# Changing a nanobody against a DUF192 protein, step by step

The target is a DUF192 domain-containing protein from Halobacteriovorax, possibly a single domain of it.

Target sequence: MIKFITHKTPMLIKNVILISLFLACGASSATEAGIFKGRKYVVLSTSEGKEIQTVLAISEKNKNQGLSGIKKKSFKKNHAMLFHYKKDGMRKFWMPNTYFDLDIFFLDAKLEVKYVERNVPHHPGFSEPPAIYRTKVYFSRHVLEMRSDSDLARKIKPGHKLNLKKGFFP

Starting nanobody, numbered sequentially along the chain, as is the target: QVQLVESGGGLVQAGGSLRLSCAASGSVSSILATGWYRQAPGKERELVAAIVFSNGKTYYADSVKGRFTISRDNAKNTVYLQMNSLKPEDTAVYYCAAITSLDTYDYWGQGTQVTVSS

Predicted complex (target, then binder):
């Protein structure tokens, strides 16, 4: 049935091709796609002025979701997720259903890095075994996650203070 | 699974002292850290002191540094909070909580009331 095939093909392919060409030509920013879509975010910076596009995980739902199910292409080397807490606490993190390794930073209330675990291994899906890695226990306010293969992340060390560059930090 | 039981709360005058105890039972060898939290009426629960079992590293909130001391008796599976120079602002329900190697959630005691009168 060539009429059925041409009906499906012209309408769907034309719309998809035109939309894809505009999106490709417009070069979507990290803040418009992936983990940033519809989410609160801030821009943090290092003392050298390097900017970090930082999505906030404030609700328990967003903290529990974390980077679960997020593909590497949607989480760039200058991106971070900040797990926001109102109070200091005991922090132990794990990464079920993840697809790239993370550096995990433990921050005080003033965004000073107190501890870091580097090259924390990802774990596709939720099944154990193999065991999902769990961090050690750290005392901190916030937790920041960045890709382990980020040169920017590798330069962030304990004692460094991140600065709020743009946005509202709750 | 782990069970935590707090004790040692009570009424004390400002400047006084109390010692809280957190006795652990069950899978106690799985405990990685124990912390003391407090919650005053109308306020959010806050961590005031904690200890990591593997290396003895401690945490104190700024509001209690120099006044509170966390310690551990491994033989009794008990963590203590020595509270000195108590202030009315220390009035709260005090909870102990434990993080274990076995799972991703915290274990909590029932809480013990501390009341500091001026």
């Amino acid at each position: 049935m060539i009429k059925f095939i041409t009906h499906k093909t012209p309408m769907l392919i034309k719309n998809v091709i035109l939309i894809s060409l505009f999106l490709a030509c417009g070069a979507s920013s990290a803040t418009e796609a992936g983990i940033f879509k519809g989410r609160k975010y801030v821009v943090l910076s290092t003392s050298e002025g390097k900017e970090i596009q930082t999505v906030l995980a404030i609700s328990e739902k967003n903290k529990n979701q974390g980077l679960s199910g997020i593909k590497k292409k949607s989480f760039k080397k200058n991106h971070a997720m900040l797990f926001h807490y109102k109070k200091d606490g005991m922090r132990k993190f794990w990464m079920p259903n993840t697809y790239f390794d993370l550096d995990i930073f433990f921050l005080d209330a003033k965004l000073e890095v107190k501890y870091v675990e580097r090259n924390v291994p990802h774990h596709p899906g939720f099944s154990e075994p193999p065991a999902i890695y769990r961090t050690k226990v750290y005392f901190s306010r916030h937790v920041l996650e960045m890709r382990s293969d980020s040169d920017l992340a590798r330069k962030i060390k304990p004692g460094h203070k991140l600065n709020l560059k743009k946005g509202f930090f709750p | 699974q782990v069970q935590l039981v707090e004790s040692g709360g009570g009424l004390v005058q400002a400047g006084g002292s109390l010692r809280l105890s957190c006795a652990a039972s069950g899978s106690v060898s799985s405990i990685l850290a124990t912390g003391w939290y407090r919650q005053a009426p109308g306020k959010e629960r806050e961590l005031v002191a904690a200890i990591v079992f593997s290396n003895g590293k401690t945490y104190y909130a700024d509001s209690v540094k120099g006044r509170f001391t966390i310690s551990r008796d491994n033989a009794k599976n008990t963590v203590y909070l020595q509270m000195n120079s108590l202030k009315p602002e220390d009035t709260a329900v005090y909870y102990c909580a434990a993080i274990t190697s076995l799972d991703t959630y915290d274990y909590w005691g029932q809480g013990t009331q501390v009341t500091v009168s001026s």

Every structure and outcome here is a computed prediction, not a laboratory measurement.

## Step 1: I99L

I99L probably makes no difference to predicted binding. In CDR3, I99 lies against target M90, K92 and V137. Leucine keeps M90 and V137 but lets go of K92, and as the pose shifts, binder E46 leaves target K87. The similar hydrophobic bulk seems to be enough. The starting design remains the incumbent, meaning the best design so far.

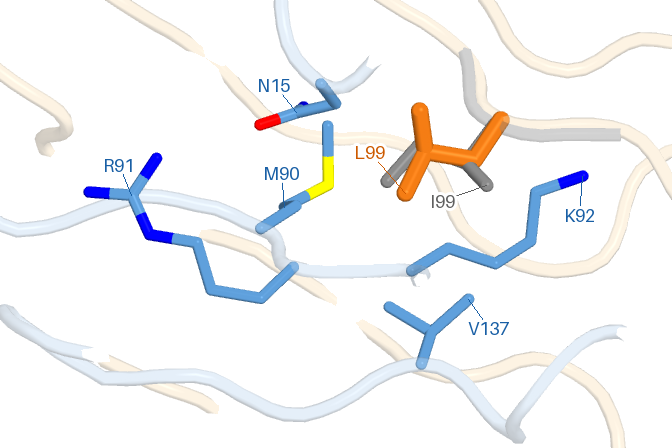
I99L near target M90, K92 and V137, with the old binder laid onto the new pose; the old side chain is gray, the new one orange and target residues blue. Here and below, any dashes link polar atoms that lie close in one sampled model; the text goes by what most predictions agree on, which may be fewer bonds.

## Step 2: K57F

K57F: a worse binder, by prediction. The CDR2 lysine only grazes target Y115 and F139, whereas phenylalanine settles against F139. However, the pose moves and the binder's framework residue Y37 loses its hydrogen bond to the backbone of target M90. The new ring may cost more in positioning than it adds in packing, and K57 stays.

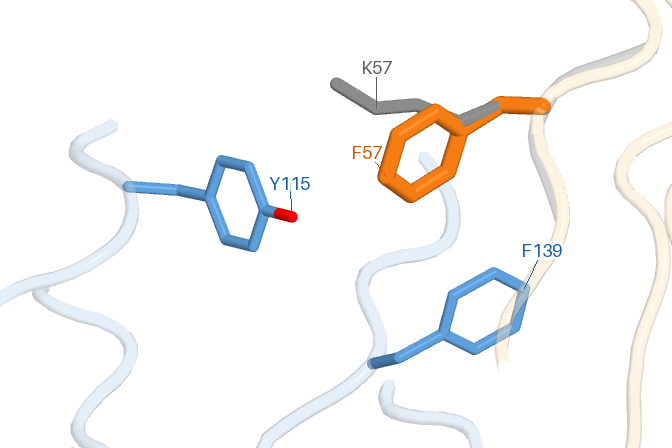
K57F beside target Y115 and F139, with the old binder overlaid on the new pose.

## Step 3: T34Q, Y59R and T104R

Think of T34Q, Y59R and T104R as a large downgrade to predicted binding. In CDR2, arginine replaces Y59's hydrogen bond to target D88 with a salt bridge and still meets target F139. CDR3 position 104 stays on target W94, while CDR1 position 34 remains marginal to target M90. The pose shifts and binder L47 leaves D88. A favorable charge pair does not rescue this combination, though no single change can be blamed.

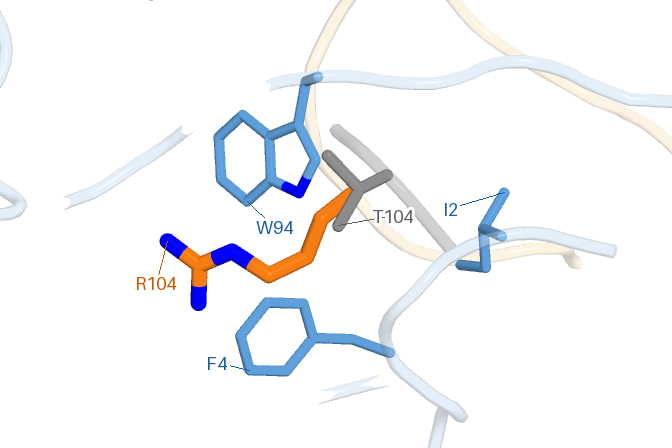
T104R with target I2, F4 and W94, the old binder laid onto the new pose.

## Step 4: Y59W

Y59W probably impairs binding, according to the prediction. Tryptophan rests on target D88 and F139 as tyrosine does, but lacks the hydroxyl and loses the hydrogen bond to D88. Binder K57 gains a hydrogen bond to target Y115, while binder Y37 loses its bond to target M90. This isolated change suggests that the site suits tyrosine's particular pairing of ring and hydroxyl, so Y59 stays.

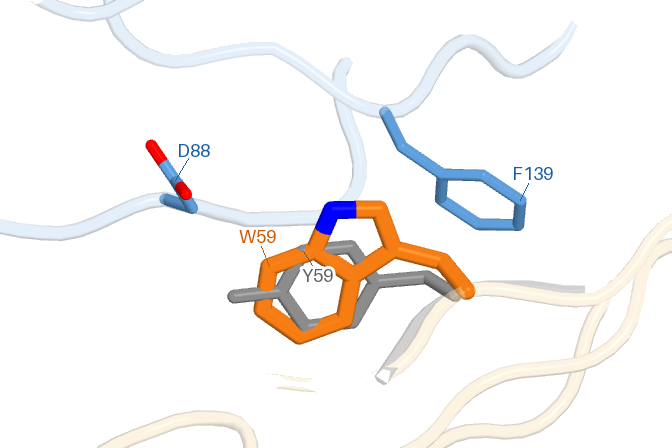
Y59W next to target D88 and F139, with the old binder overlaid on the new pose.

## Step 5: A50S and Y59N

A50S with Y59N: a much worse binder in the prediction. In the incumbent, these CDR2 residues both meet target F139, with A50 also against target M90 and Y59 bonded to target D88. The variant cannot be placed reliably, so its contacts are unknown. Adding polarity and removing a ring beside a hydrophobic patch could each plausibly contribute.

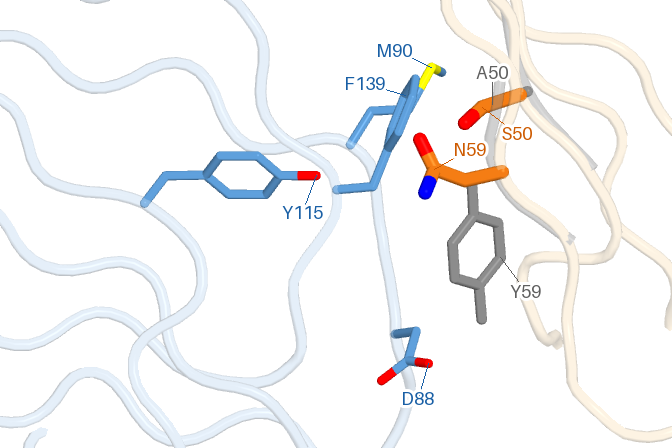
A50S and Y59N laid onto the earlier design's pose, near target D88, M90 and F139.

## Step 6: V52I and T100V

Think of V52I and T100V as an upgrade to predicted binding. The slightly larger isoleucine in CDR2 stays on target F139. Valine, shaped like threonine but nonpolar, preserves position 100's backbone hydrogen bond to target K92. Further along CDR3, S101 and L102 gain backbone bonds to target K92 and R134 respectively, although binder Y37 loses its bond to target M90. A better-seated loop may explain the gain. Both changes enter the incumbent.

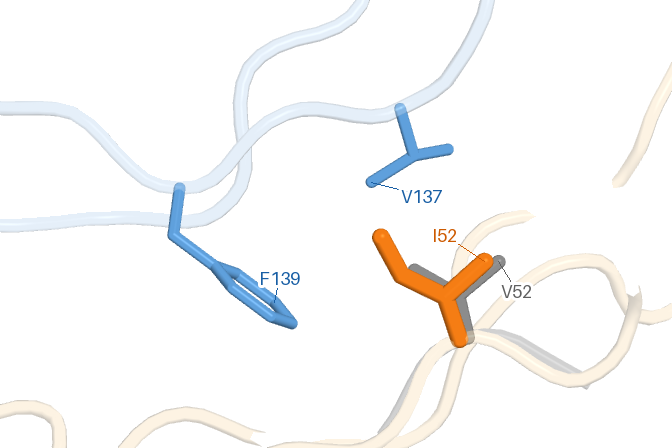
V52I beside target V137 and F139.

## Step 7: T34M, T104V and Y105H

T34M, T104V and Y105H probably improve binding, as modelled. V104 keeps target W94 and adds target F4, aromatic neighbors that suit a nonpolar side chain. M34 still only brushes target M90, and CDR3 position 105 trades a glancing contact with target I2 for equally light ones with F4 and T6.

In the shifted pose, binder Y37 recovers its bond to M90, binder L47 reaches M90, and binder E44 meets target K87. The credit belongs to the set, which is carried forward whole.

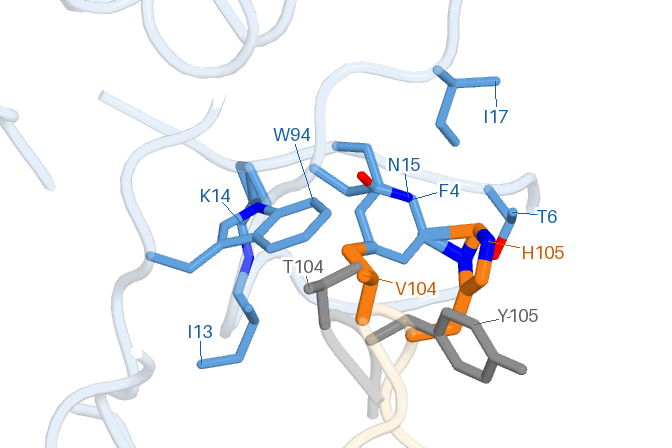
T104V and Y105H near target F4, T6 and W94, with the old binder laid onto the new pose.

## Step 8: A50L and L102E

A50L with L102E: a far worse predicted binder, with no dependable pose. The incumbent's small A50 sits against target M90 and F139, where leucine may not fit. L102 bonds through its backbone to target R134, and putting a negative charge near that arginine does not save the pair. Neither change is kept.

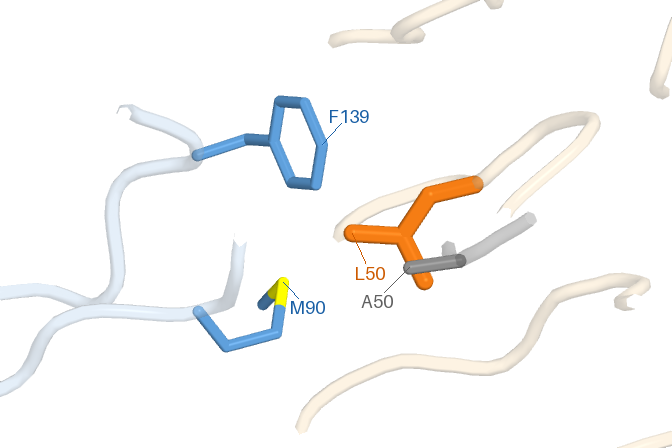
A50L beside target M90 and F139.

## Step 9: I99R and V104D

Think of I99R and V104D as a downgrade to modelled binding. R99 gains a hydrogen bond to the backbone of target M90 and retains M90 and V137, but gives up target L12 and K92. D104 stays on target W94, losing F4 and forming a salt bridge with R134. Meanwhile binder Y37 loses its M90 bond, and binder E44 its packing on target K86 and K87. The new polar links apparently fail to repay these losses.

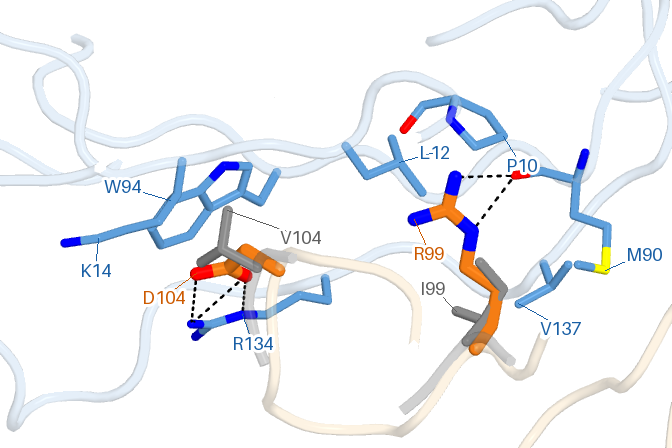
I99R and V104D among target L12, M90, W94, R134 and V137.

## Step 10: K57I

K57I probably leaves predicted binding unchanged. In this incumbent, K57 hydrogen-bonds to target Y115; isoleucine gives that up and merely skims target F139. The bond therefore looks dispensable. Unlike phenylalanine in step 2, isoleucine comes with no shift in pose. The incumbent keeps K57.

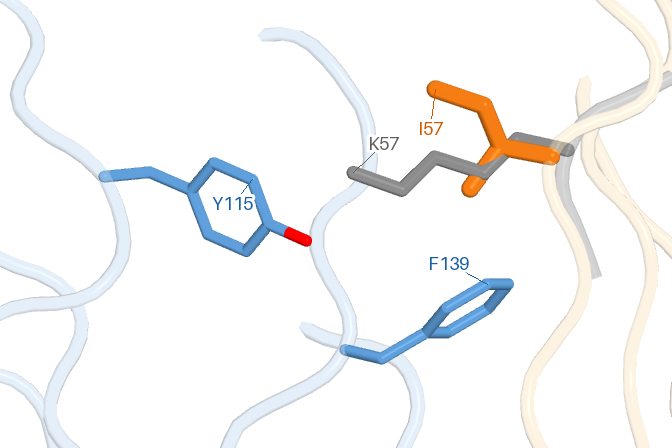
K57I beside target Y115 and F139.

## Step 11: D106P

D106P: a better binder, by prediction. The CDR3 aspartate leans on target L12, while proline has no stable contact with the target. The pose shifts, and binder V104 gains packing against target K92 and F93. Proline restricts backbone motion, so it may help indirectly by shaping the loop, though removing the charge could also matter. D106P joins the incumbent.

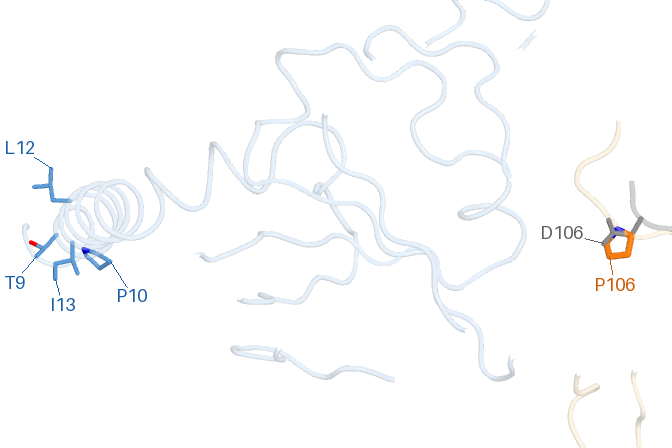
D106P near target T9, P10, L12 and I13.

## Step 12: Y59D and I99Y

Think of Y59D and I99Y as a severe downgrade to expected binding. D59 still touches target F139 but loses both the bond and the packing with target D88, whose like charge may repel it. Y99 keeps target M90, K92 and V137 and adds a hydrogen bond to M90's backbone. Yet binder E44 loses its packing on target K86 and K87, and binder L47 leaves M90. The changes cannot be separated, but the outcome fits step 4's preference for Y59.

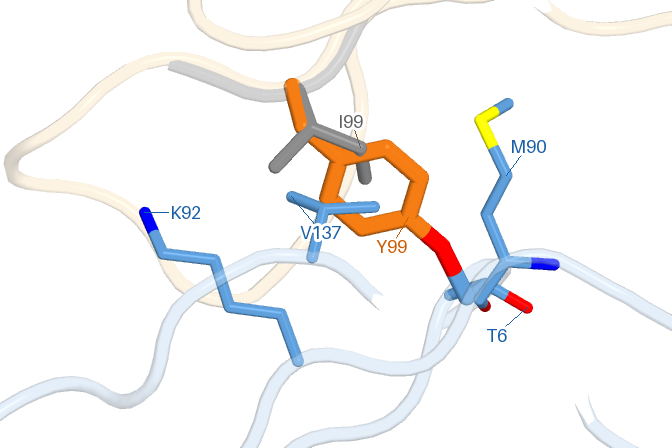
I99Y with target M90, K92 and V137, the old binder overlaid on the new pose.

## Step 13: M34Y and V104D

M34Y and V104D are predicted to impair binding greatly. Position 34 remains at the fringe of target M90. D104 again forms a salt bridge with target R134 and stays on W94, but surrenders valine's contacts with target K92 and F93. The pose moves: binder Y37 loses target G89 and its M90 bond, and binder E44 its packing on target K86. Aspartate has now failed with different partners, suggesting that nonpolar packing serves position 104 better.

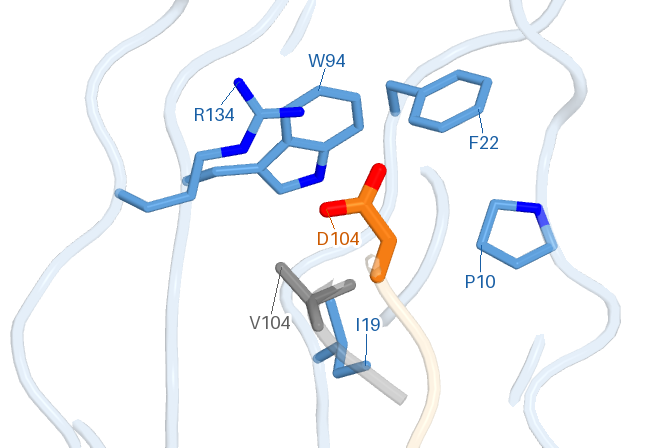
V104D near target W94 and R134, with the old binder laid onto the new pose.

## Step 14: I99M, V100L and L102F

I99M, V100L and L102F: no change in predicted binding. Methionine covers the same target residues as isoleucine, M90, K92 and V137. Positions 100 and 102 retain their backbone bonds to target K92 and R134. Such bonds use main-chain atoms, which may explain why these hydrophobic exchanges are tolerated. The incumbent stands.

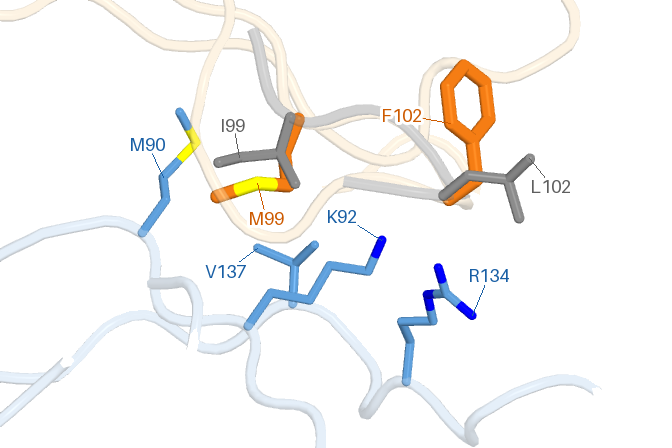
I99M and L102F among target M90, K92, R134 and V137.

## Step 15: G35Y and L102T

Think of G35Y and L102T as a major downgrade to computed binding. Despite its bulk, Y35 in CDR1 only grazes target M90, as glycine does. T102 loses the backbone bond to target R134. In the altered pose binder I52 reaches M90, but binder A33 leaves target V137, and binder Y37 loses target G89 and its M90 bond. Crowding at 35, a reshaped CDR3 or both may be responsible.

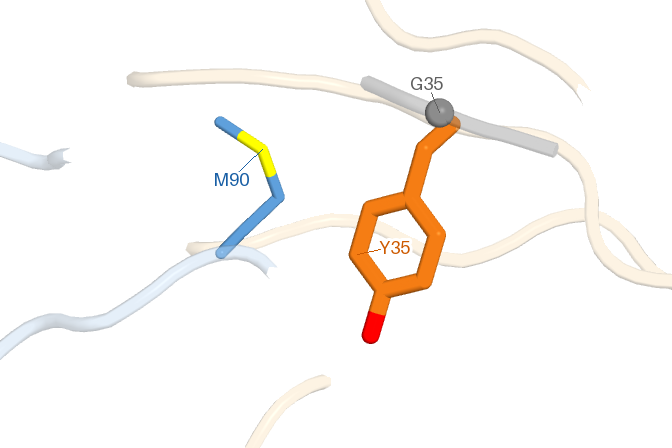
G35Y beside target M90.

## Step 16: A97I and D103G

A97I and D103G probably impair binding badly, going by the prediction. Within CDR3, I97 packs against target M90, which alanine hardly reaches, and G103 preserves the backbone bond to target K92. But the pose shifts, with the same losses at binder A33 and Y37 as in step 15. Extra bulk near M90 may displace the binder, or glycine may loosen the loop. The pair is dropped.

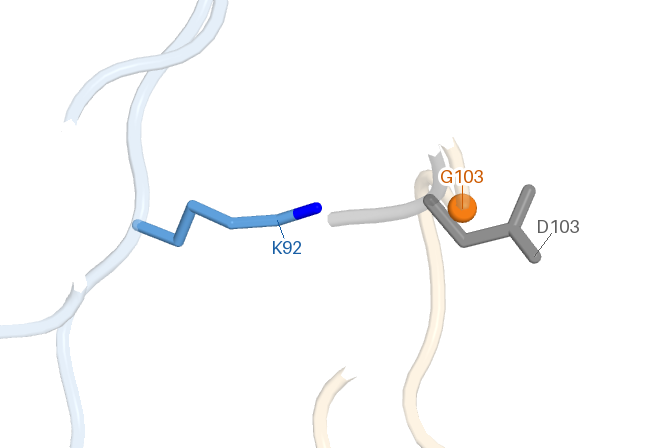
D103G beside target K92, with the old binder overlaid on the new pose.

## Step 17: I52V and L102I

I52V with L102I: no real change in expected binding. Returning to valine keeps target F139 but loses target V137, while I102 retains the backbone bond to target R134 and also packs against that residue. These effects may cancel, or both may be small. The incumbent keeps I52 and L102.

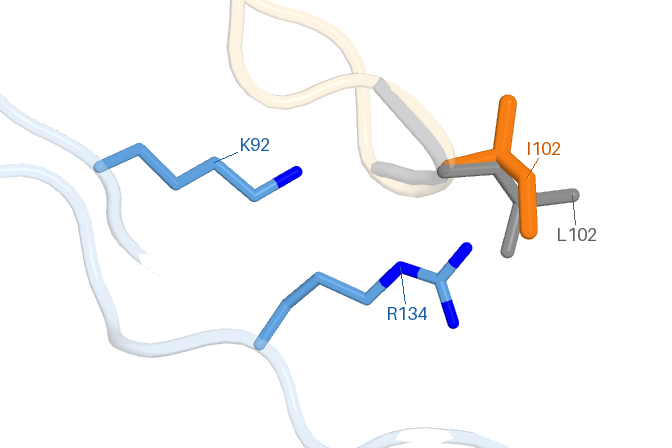
L102I near target K92 and R134.

## Step 18: L102W

Think of L102W as neutral for predicted binding. Tryptophan preserves the backbone bond to target R134 and adds no packing despite its size. Position 102 seems to contribute mainly through its main chain, so the incumbent stands.

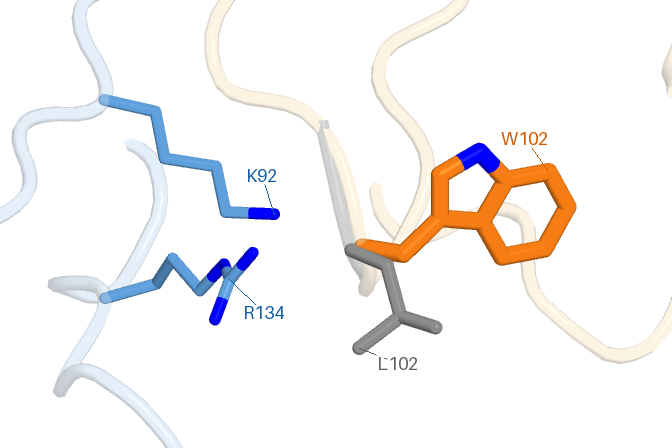
L102W near target K92 and R134.

## The resulting design

The best design carries T34M, V52I, T100V, T104V, Y105H and D106P. It is predicted to bind far better than the start, and its interface is modelled with confidence.

Final sequence: QVQLVESGGGLVQAGGSLRLSCAASGSVSSILAMGWYRQAPGKERELVAAIIFSNGKTYYADSVKGRFTISRDNAKNTVYLQMNSLKPEDTAVYYCAAIVSLDVHPYWGQGTQVTVSS

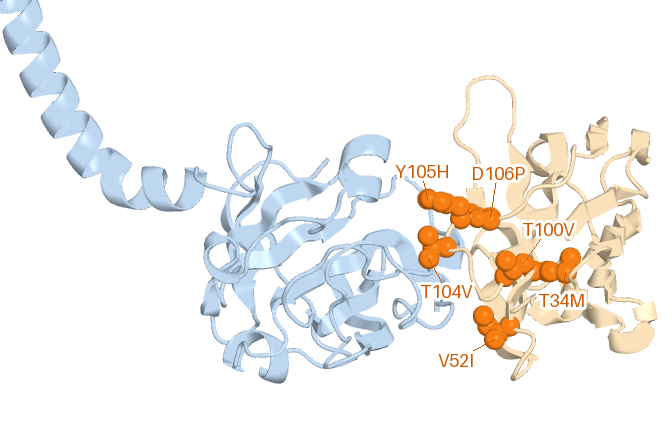
The whole final complex, with the target pale blue, the binder pale orange and side chains that differ from the start as orange spheres.

## What this target wants

The predictions favor hydrophobic coverage of target M90, V137 and F139, supplied by binder L32, A33, L47, A50, I52 and I99. Position 99 accepts isoleucine, leucine or methionine, and 52 appears to accept valine or isoleucine. Tyrosine is favored at 59, where it meets target F139 and hydrogen-bonds to target D88. In the framework, E44 and E46 lie against the target's K86 and K87 patch, and Y37 bonds to M90's backbone. Losing that bond often accompanies a poorer prediction, though step 6 shows it can be outweighed.

In CDR3, the predictions favor backbone bonds from positions 100 to 103 to target K92 and R134, nonpolar side chains at 100 and 102, valine at 104 against target K92, F93 and W94, and proline at 106.

They disfavor tryptophan at 59 and phenylalanine at 57. More tentatively, because these changes come only in combinations, they argue against replacing A50 or D103, enlarging G35 or A97, putting arginine or tyrosine at 99, making 102 polar, or placing a charge at 104. A new salt bridge or hydrogen bond is no assurance of better predicted binding when packing is lost around it.